# A nanobody against HypA

The target is hydrogenase maturation factor HypA, from the PVC group.

Target sequence: MHEMSIAIEIVHQAERIAREHQASRVDEIEVEVGVMQQVVHEALHLAFEAAVEQTWLQGVKLRITEEPLAAICDDCQNTFTPQIDCFVCPRCGQANARITAGDQILLKSMVCQTPEETAES

Starting nanobody, numbered sequentially along the chain: QVQLVESGGGLVQPGGSLRLSCAASGFTLHDYAMNWYRQVPGQGLEWVTSIDDDGRTYYADSVKGRFTVSRDNPKSTVSLQMNSLKPEDTGVYYCMASRDGKKIIIHWGQGTQVTVSS

Predicted starting complex, target first:
Amino acid sequence: MHEMSIAIEIVHQAERIAREHQASRVDEIEVEVGVMQQVVHEALHLAFEAAVEQTWLQGVKLRITEEPLAAICDDCQNTFTPQIDCFVCPRCGQANARITAGDQILLKSMVCQTPEETAES
Amino acid sequence: QVQLVESGGGLVQPGGSLRLSCAASGFTLHDYAMNWYRQVPGQGLEWVTSIDDDGRTYYADSVKGRFTVSRDNPKSTVSLQMNSLKPEDTGVYYCMASRDGKKIIIHWGQGTQVTVSS
Repeated sequence: MHEMSIAIEIVHQAERIAREHQASRVDEIEVEVGVMQQVVHEALHLAFEAAVEQTWLQGVKLRITEEPLAAICDDCQNTFTPQIDCFVCPRCGQANARITAGDQILLKSMVCQTPEETAES
Repeated sequence: QVQLVESGGGLVQPGGSLRLSCAASGFTLHDYAMNWYRQVPGQGLEWVTSIDDDGRTYYADSVKGRFTVSRDNPKSTVSLQMNSLKPEDTGVYYCMASRDGKKIIIHWGQGTQVTVSS
């Protein structure tokens, strides 16, 4: 499923980053999802909970935000916010635009604990 | 709302120069180490340079002597001056803020494209 594949990739990236920083626990992850990914946020939350189950990330809080759509017209170089199903340039009327934002999934932030914090009595 | 926004990327010829900027909002920049990473086509994410909260700079061997990182805490910006650019410097450049302490806090930007080509 689309959302499950996204969740698995987020988990793999978060695990790699946490290991690189020698974190003992990941408390929170913020993910920015591009509009063109057409992700149902509730489905992604459920998929993420399943993907972290029985891993050392179990219990991490996931926050999802949306990446705005942006495009540039190749004919007149106008930058604009298209609708997901309409890429007509509002300046020149041509349908020759390319996406510059809103088609990615970005791990935007993480909050982790260190072994020092968890080891104190 | 925390945000890191990179800018200044573009197309440049080999031997040319670019200056990238990373604008930070929603947090106090002076408490953070600031980092530049790049996604090079056909390779994974590569660390490029760091500038810590004391202003000390660190560079990957592949960019040492060609790249200079700096920070302007009052303006909440970090800059990367890239000189003597090579085709292998092509990639998407990401700004990353990190603060170590009781907790590790990491923020990533959205990236800016740098293309070095004739």

All structures here are computed, and the effects on binding are predictions that no experiment has tested.

1. We begin in the binder's CDR3 with G101→Y, K103→P and I104→L. G101 grazes target T114, and K103 forms a salt bridge with target D27. I104 nestles against target H21, A23, C112 and T114, sharing a backbone hydrogen bond with C112. Relative to the starting design, these mutations seem to strongly disfavor complex formation. No reliable pose emerges. Proline removes a charge and a backbone NH, but we cannot single it out.

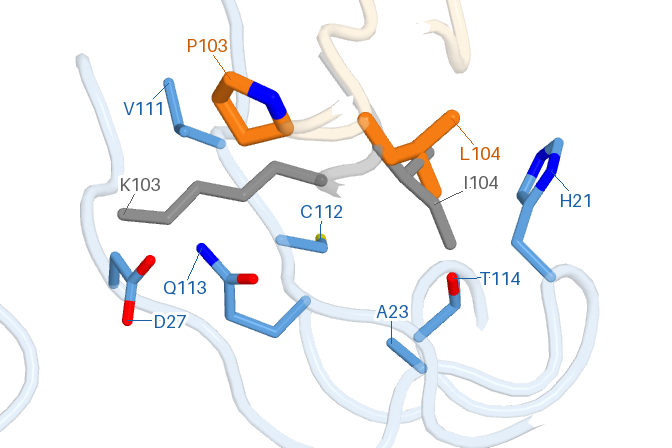
I104→L and K103→P near target H21, D27 and C112, with old side chains gray, new ones orange and target residues blue. In every panel, a dashed line is a polar contact in that particular model; only those that persist from model to model count as bonds in the text.

2. Next is G101→S alone, at the glycine that brushes target T114. The serine form is predicted to grip the target less tightly, and its placement is uncertain. Even a small side chain has a cost, so perhaps the loop needs backbone angles that glycine adopts most easily.

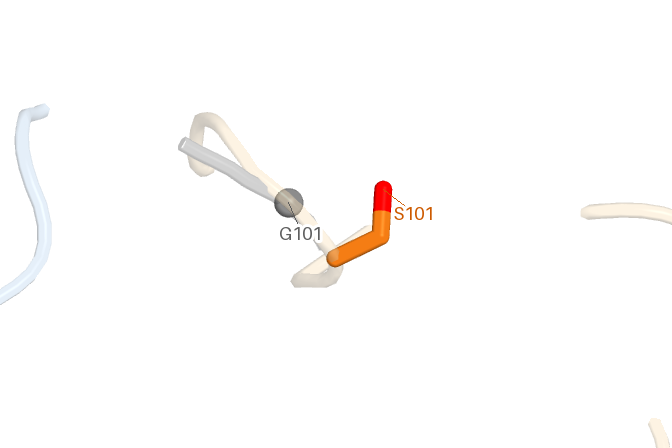
G101→S, with no target residue close enough to be drawn.

3. Now we combine G101→E, I104→T and I105→V. I104 sits against target H21 and C112, while G101 and I105 only skim target T114 and M110. The trio greatly weakens predicted binding. The model cannot place the binder; losing both the glycine and some nonpolar surface may be why.

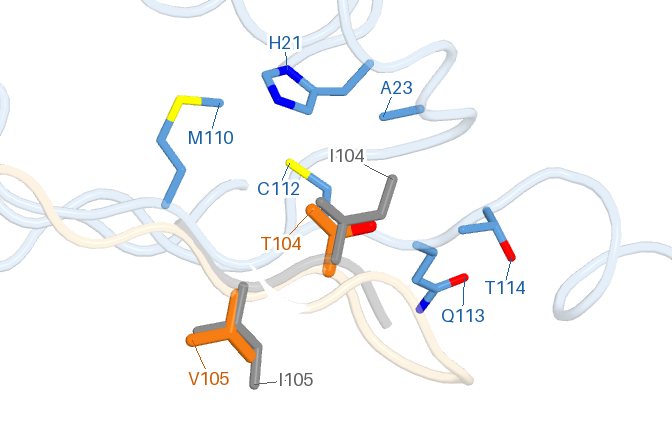
I104→T and I105→V, overlaid on the earlier pose, near target H21, M110 and C112.

4. At the same positions, facing target T114, C112 and M110, we try G101→P, I104→K and I105→P. Computed affinity falls sharply, and no convincing complex forms. Prolines could distort the backbone that pairs with the target, and lysine brings charge to a largely nonpolar contact.

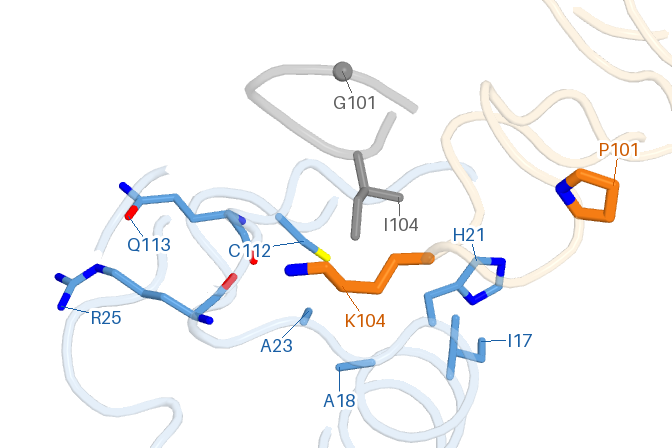
I104→K and G101→P, overlaid on the earlier pose, near target H21, A23 and C112.

5. G101→D and I105→L alter only light contacts, with target T114 and M110. Relative to the working design, still our starting sequence, the pair seems to disfavor the complex heavily. The pose is unresolved. Step 2 makes the lost glycine a suspect, though leucine may contribute.

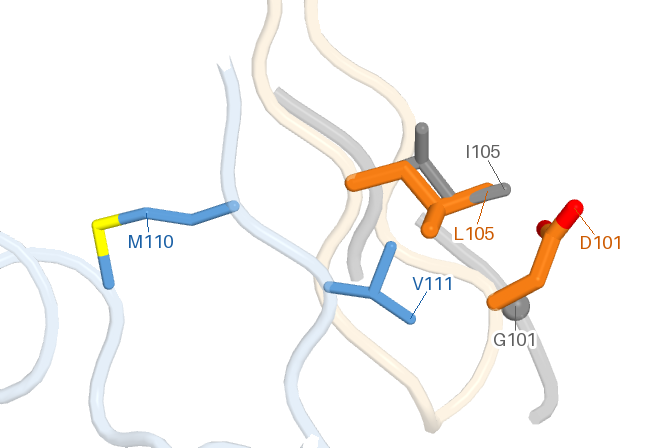
I105→L and G101→D, overlaid on the earlier pose, near target M110 and V111.

6. Take K102→E with I104→F. K102 lies at the fringe of target Q113, T114 and E117, and I104 rests on target H21 and C112. This form is expected to hold the target far less tightly, and it finds no dependable pose. Glutamate might repel target E117, or the ring might be too bulky.

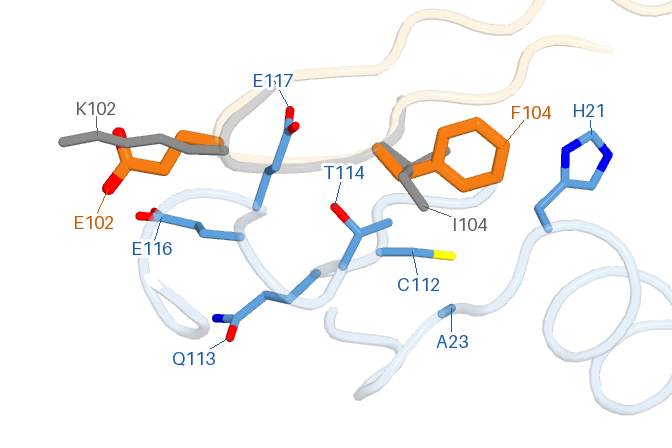
I104→F and K102→E near target H21, C112 and E117.

7. This step brings G101→P, I106→V and H107→Y. G101 borders target T114, and H107 leans on target S109. I106 touches target H21 and bonds, backbone to backbone, with target M110. The set greatly weakens modeled binding and leaves the placement uncertain. A stiffer loop or a shorter reach at 106 could be responsible.

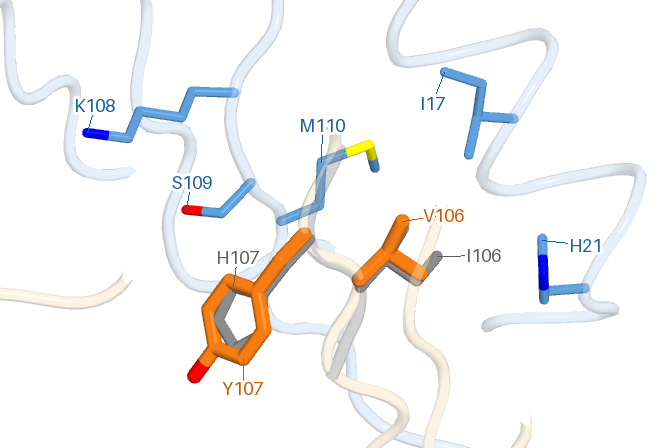
I106→V and H107→Y, overlaid on the earlier pose, near target H21, S109 and M110.

8. Consider L29→F, I104→L and I106→M. L29, in CDR1, has no steady contact, while both isoleucines meet target H21 and pair with the target's backbone. Predicted affinity goes up, and this becomes the working design. F29 stays off the interface. L104 keeps target H21 and its bond to C112, but makes fewer side-chain contacts. M106 keeps its contacts and adds packing with target I17 and M110. Its flexible, nonpolar chain plausibly fills the space between helix and strand, although no mutation is isolated.

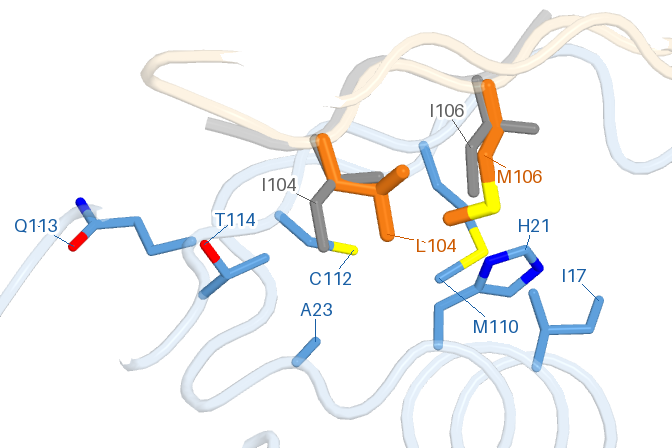
I104→L and I106→M near target I17, H21, M110 and C112.

9. From there we try G101→R and L104→F. The glycine now has no steady partner, and the leucine lies against target H21. Relative to the working design, the pair seems strongly unfavorable for complex formation. With no trustworthy pose, we can only suspect loop strain or crowding at 104.

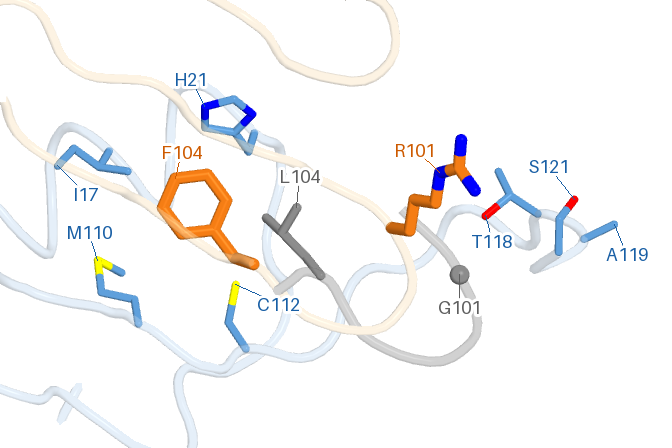
L104→F and G101→R near target I17, H21 and C112.

10. Next come K102→E, L104→G and I105→L. K102 has no lasting contact, L104 meets target H21 and C112, and I105 grazes target M110. This form is predicted to grip much more loosely, with no settled pose. Glycine at 104 probably sacrifices packing and loosens the strand, though the other mutations may matter too.

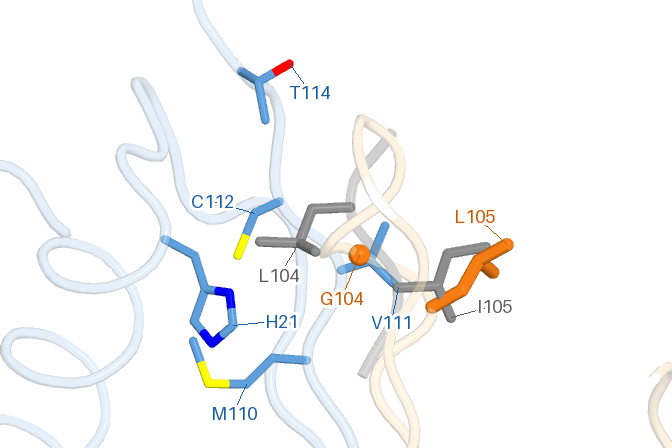
L104→G and I105→L, overlaid on the earlier pose, near target H21, M110 and C112.

11. I105→F changes just the residue that skims target M110. It strengthens predicted binding, and we carry it forward. F105 now lies on target V111, and the binder's framework Y37 gains contact with target I17. The ring likely covers a nonpolar patch that isoleucine missed.

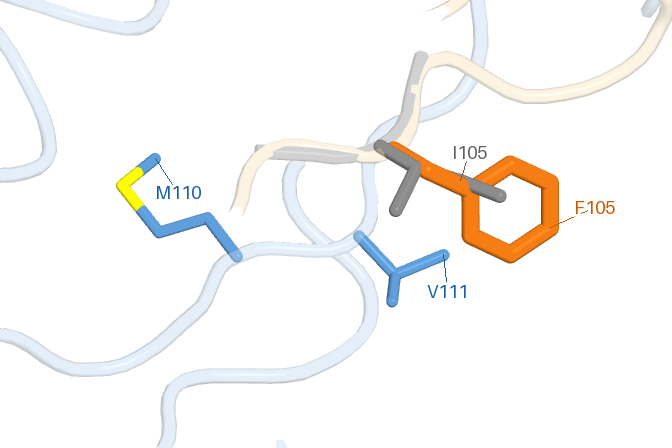
I105→F beside target M110 and V111.

12. F105→W enlarges the ring resting on target V111. Computed affinity goes down. Tryptophan still reaches V111, and binder H107 gains contact with target S109, but binder Y37 loses target I17. The extra bulk may shift how the whole binder sits.

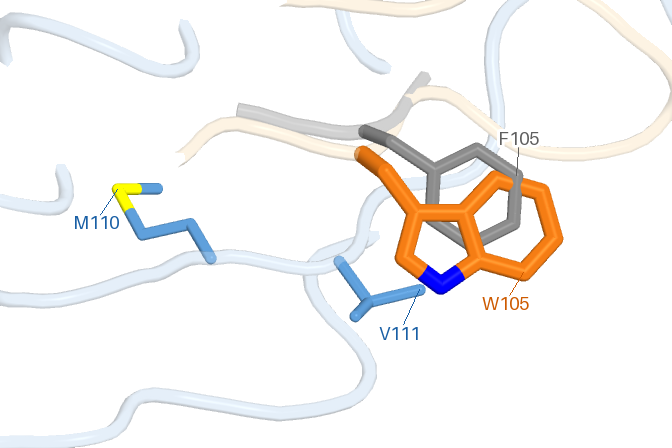
F105→W beside target M110 and V111.

13. K102→N replaces a lysine that only brushes target T114. Relative to the working design, it seems to disfavor complex formation severely, leaving no reliable pose. So faint a contact doesn't explain this. Attraction to the target's acidic tail is one possibility.

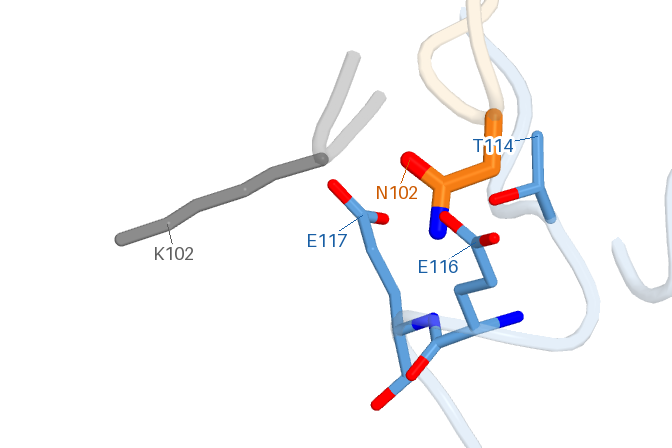
K102→N, overlaid on the earlier pose, near target T114, E116 and E117.

14. Now we make S98→A and D100→R, at CDR3 positions without steady target contacts. This form is predicted to grip more tightly, and it becomes the working design. A98 stays out of contact. R100 hydrogen-bonds to the backbone of target H21 and Q22 and lies against T114. Arginine suits the free carbonyls at a helix's end, making it the likelier contributor, but it is not tested alone.

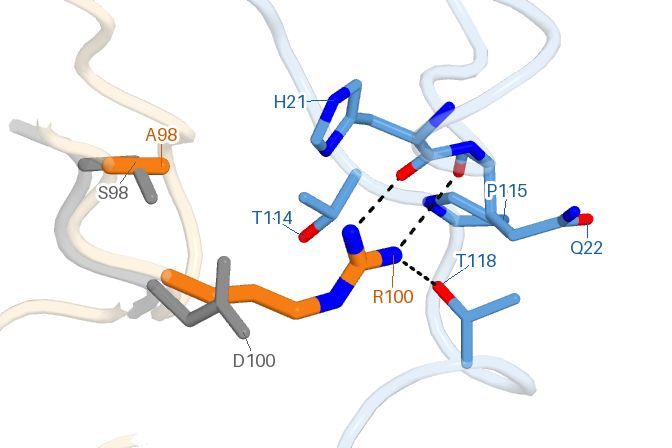
D100→R and S98→A near target H21, Q22 and T114.

15. We turn to K103→T, L104→P and M106→F. K103 now only skirts target D27 and V111 through T114, while L104 and M106 flank target H21 and bond to the backbone of C112 and M110. The combination greatly weakens expected binding, and the pose is undetermined. Proline may interrupt the backbone pairing, and phenylalanine may overfill methionine's space.

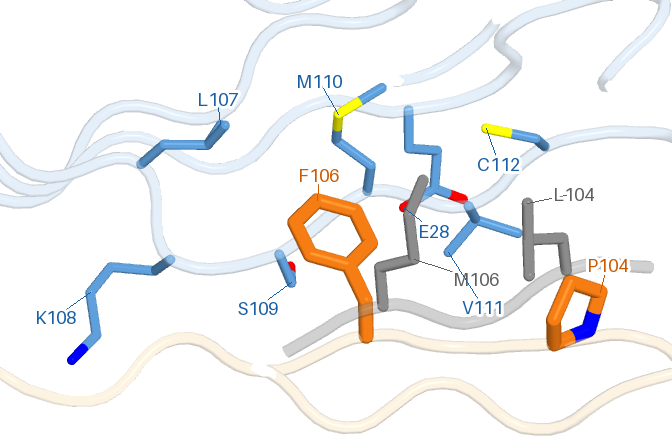
M106→F and L104→P, overlaid on the earlier pose, near target M110, V111 and C112.

16. K102→N and K103→A replace adjacent lysines. K102 now hydrogen-bonds through its backbone to target T114, and K103 lightly touches target D27 and the strand. Predicted affinity drops. N102 has no steady contact, and A103 just reaches target C112. Binder H107 gains target S109, but R100 loses its bond to target Q22. The loop tip seems to loosen, though the contacts don't explain why a pose survives here and not in step 13.

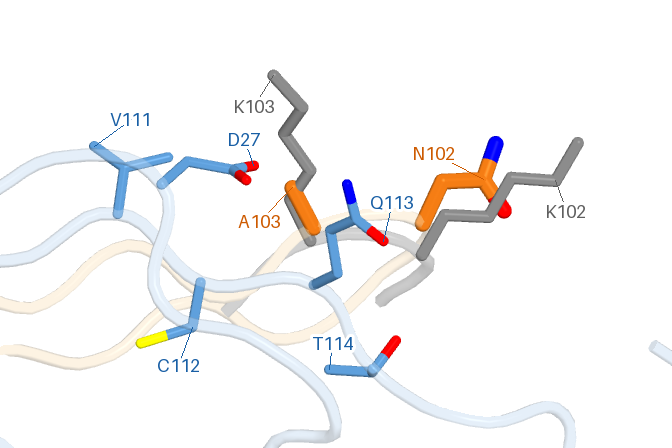
K103→A and K102→N near target D27, C112 and T114.

17. Here we pair N35→S with F105→L. N35, in CDR1, grazes target H21, and F105 covers target V111. Relative to the working design, they seem to leave complex formation about unchanged, so we adopt neither. S35 makes no steady contact, and binder R100 loses its bond to target Q22. L105 still covers V111, suggesting that fit matters more there than aromaticity.

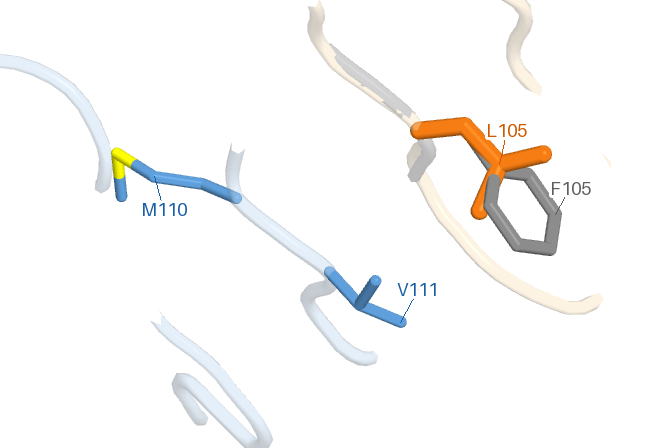
F105→L beside target M110 and V111.

18. Take R100→G with M106→Q. R100 bonds to the backbone of target H21 and Q22, and M106 sits among target I17, H21 and M110. This form is predicted to grip far less tightly, and the model cannot place it. Losing arginine's bonds or putting an amide in a nonpolar site could each account for that.

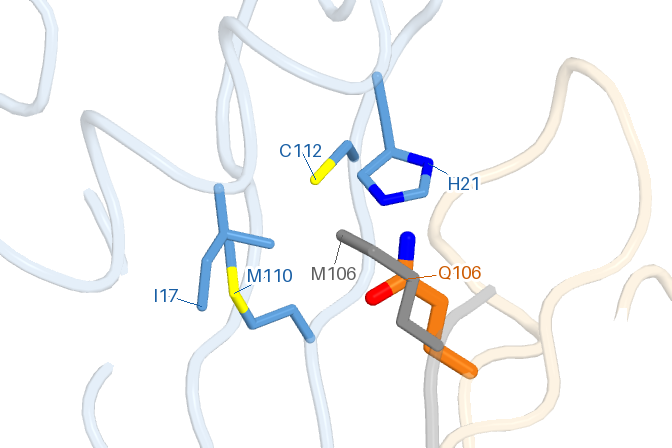
M106→Q, overlaid on the earlier pose, near target I17, H21 and M110.

The best design is that of step 14, carrying L29→F, S98→A, D100→R, I104→L, I105→F and I106→M. It is predicted to bind far better than the start, with a confidently modeled interface.

Final sequence: QVQLVESGGGLVQPGGSLRLSCAASGFTFHDYAMNWYRQVPGQGLEWVTSIDDDGRTYYADSVKGRFTVSRDNPKSTVSLQMNSLKPEDTGVYYCMAARRGKKLFMHWGQGTQVTVSS

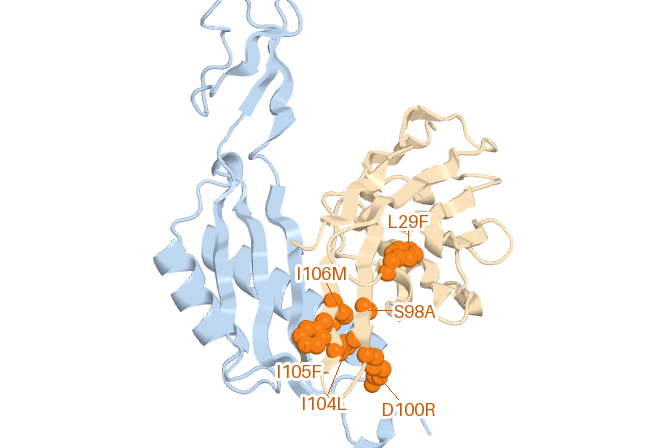
The whole final complex, with the target pale blue, the binder pale orange and side chains that differ from the start as orange spheres.

So what does HypA want? The predictions favor a binder that runs alongside its strand, with the backbones of binder K102, L104, M106 and W108 bonding to target T114, C112, M110 and K108, respectively.

They favor nonpolar side chains along that stretch: leucine at 104 against target H21 and C112, methionine at 106 among I17, H21 and M110, and phenylalanine, or perhaps leucine, at 105 over V111. The framework helps too. Binder Y37, L45 and W108 gather around target I17, Y37 hydrogen-bonds to target E20 and H21, and Y94 meets target L106.

At the loop tip, they favor arginine at 100 to reach the end of the target's helix, glycine at 101 and lysine at 102. They argue against replacing either of the last two, and against tryptophan at 105. Prolines in this stretch, polar residues at 104 or 106 and rings at those positions also look unfavorable, though we have seen them only alongside other mutations.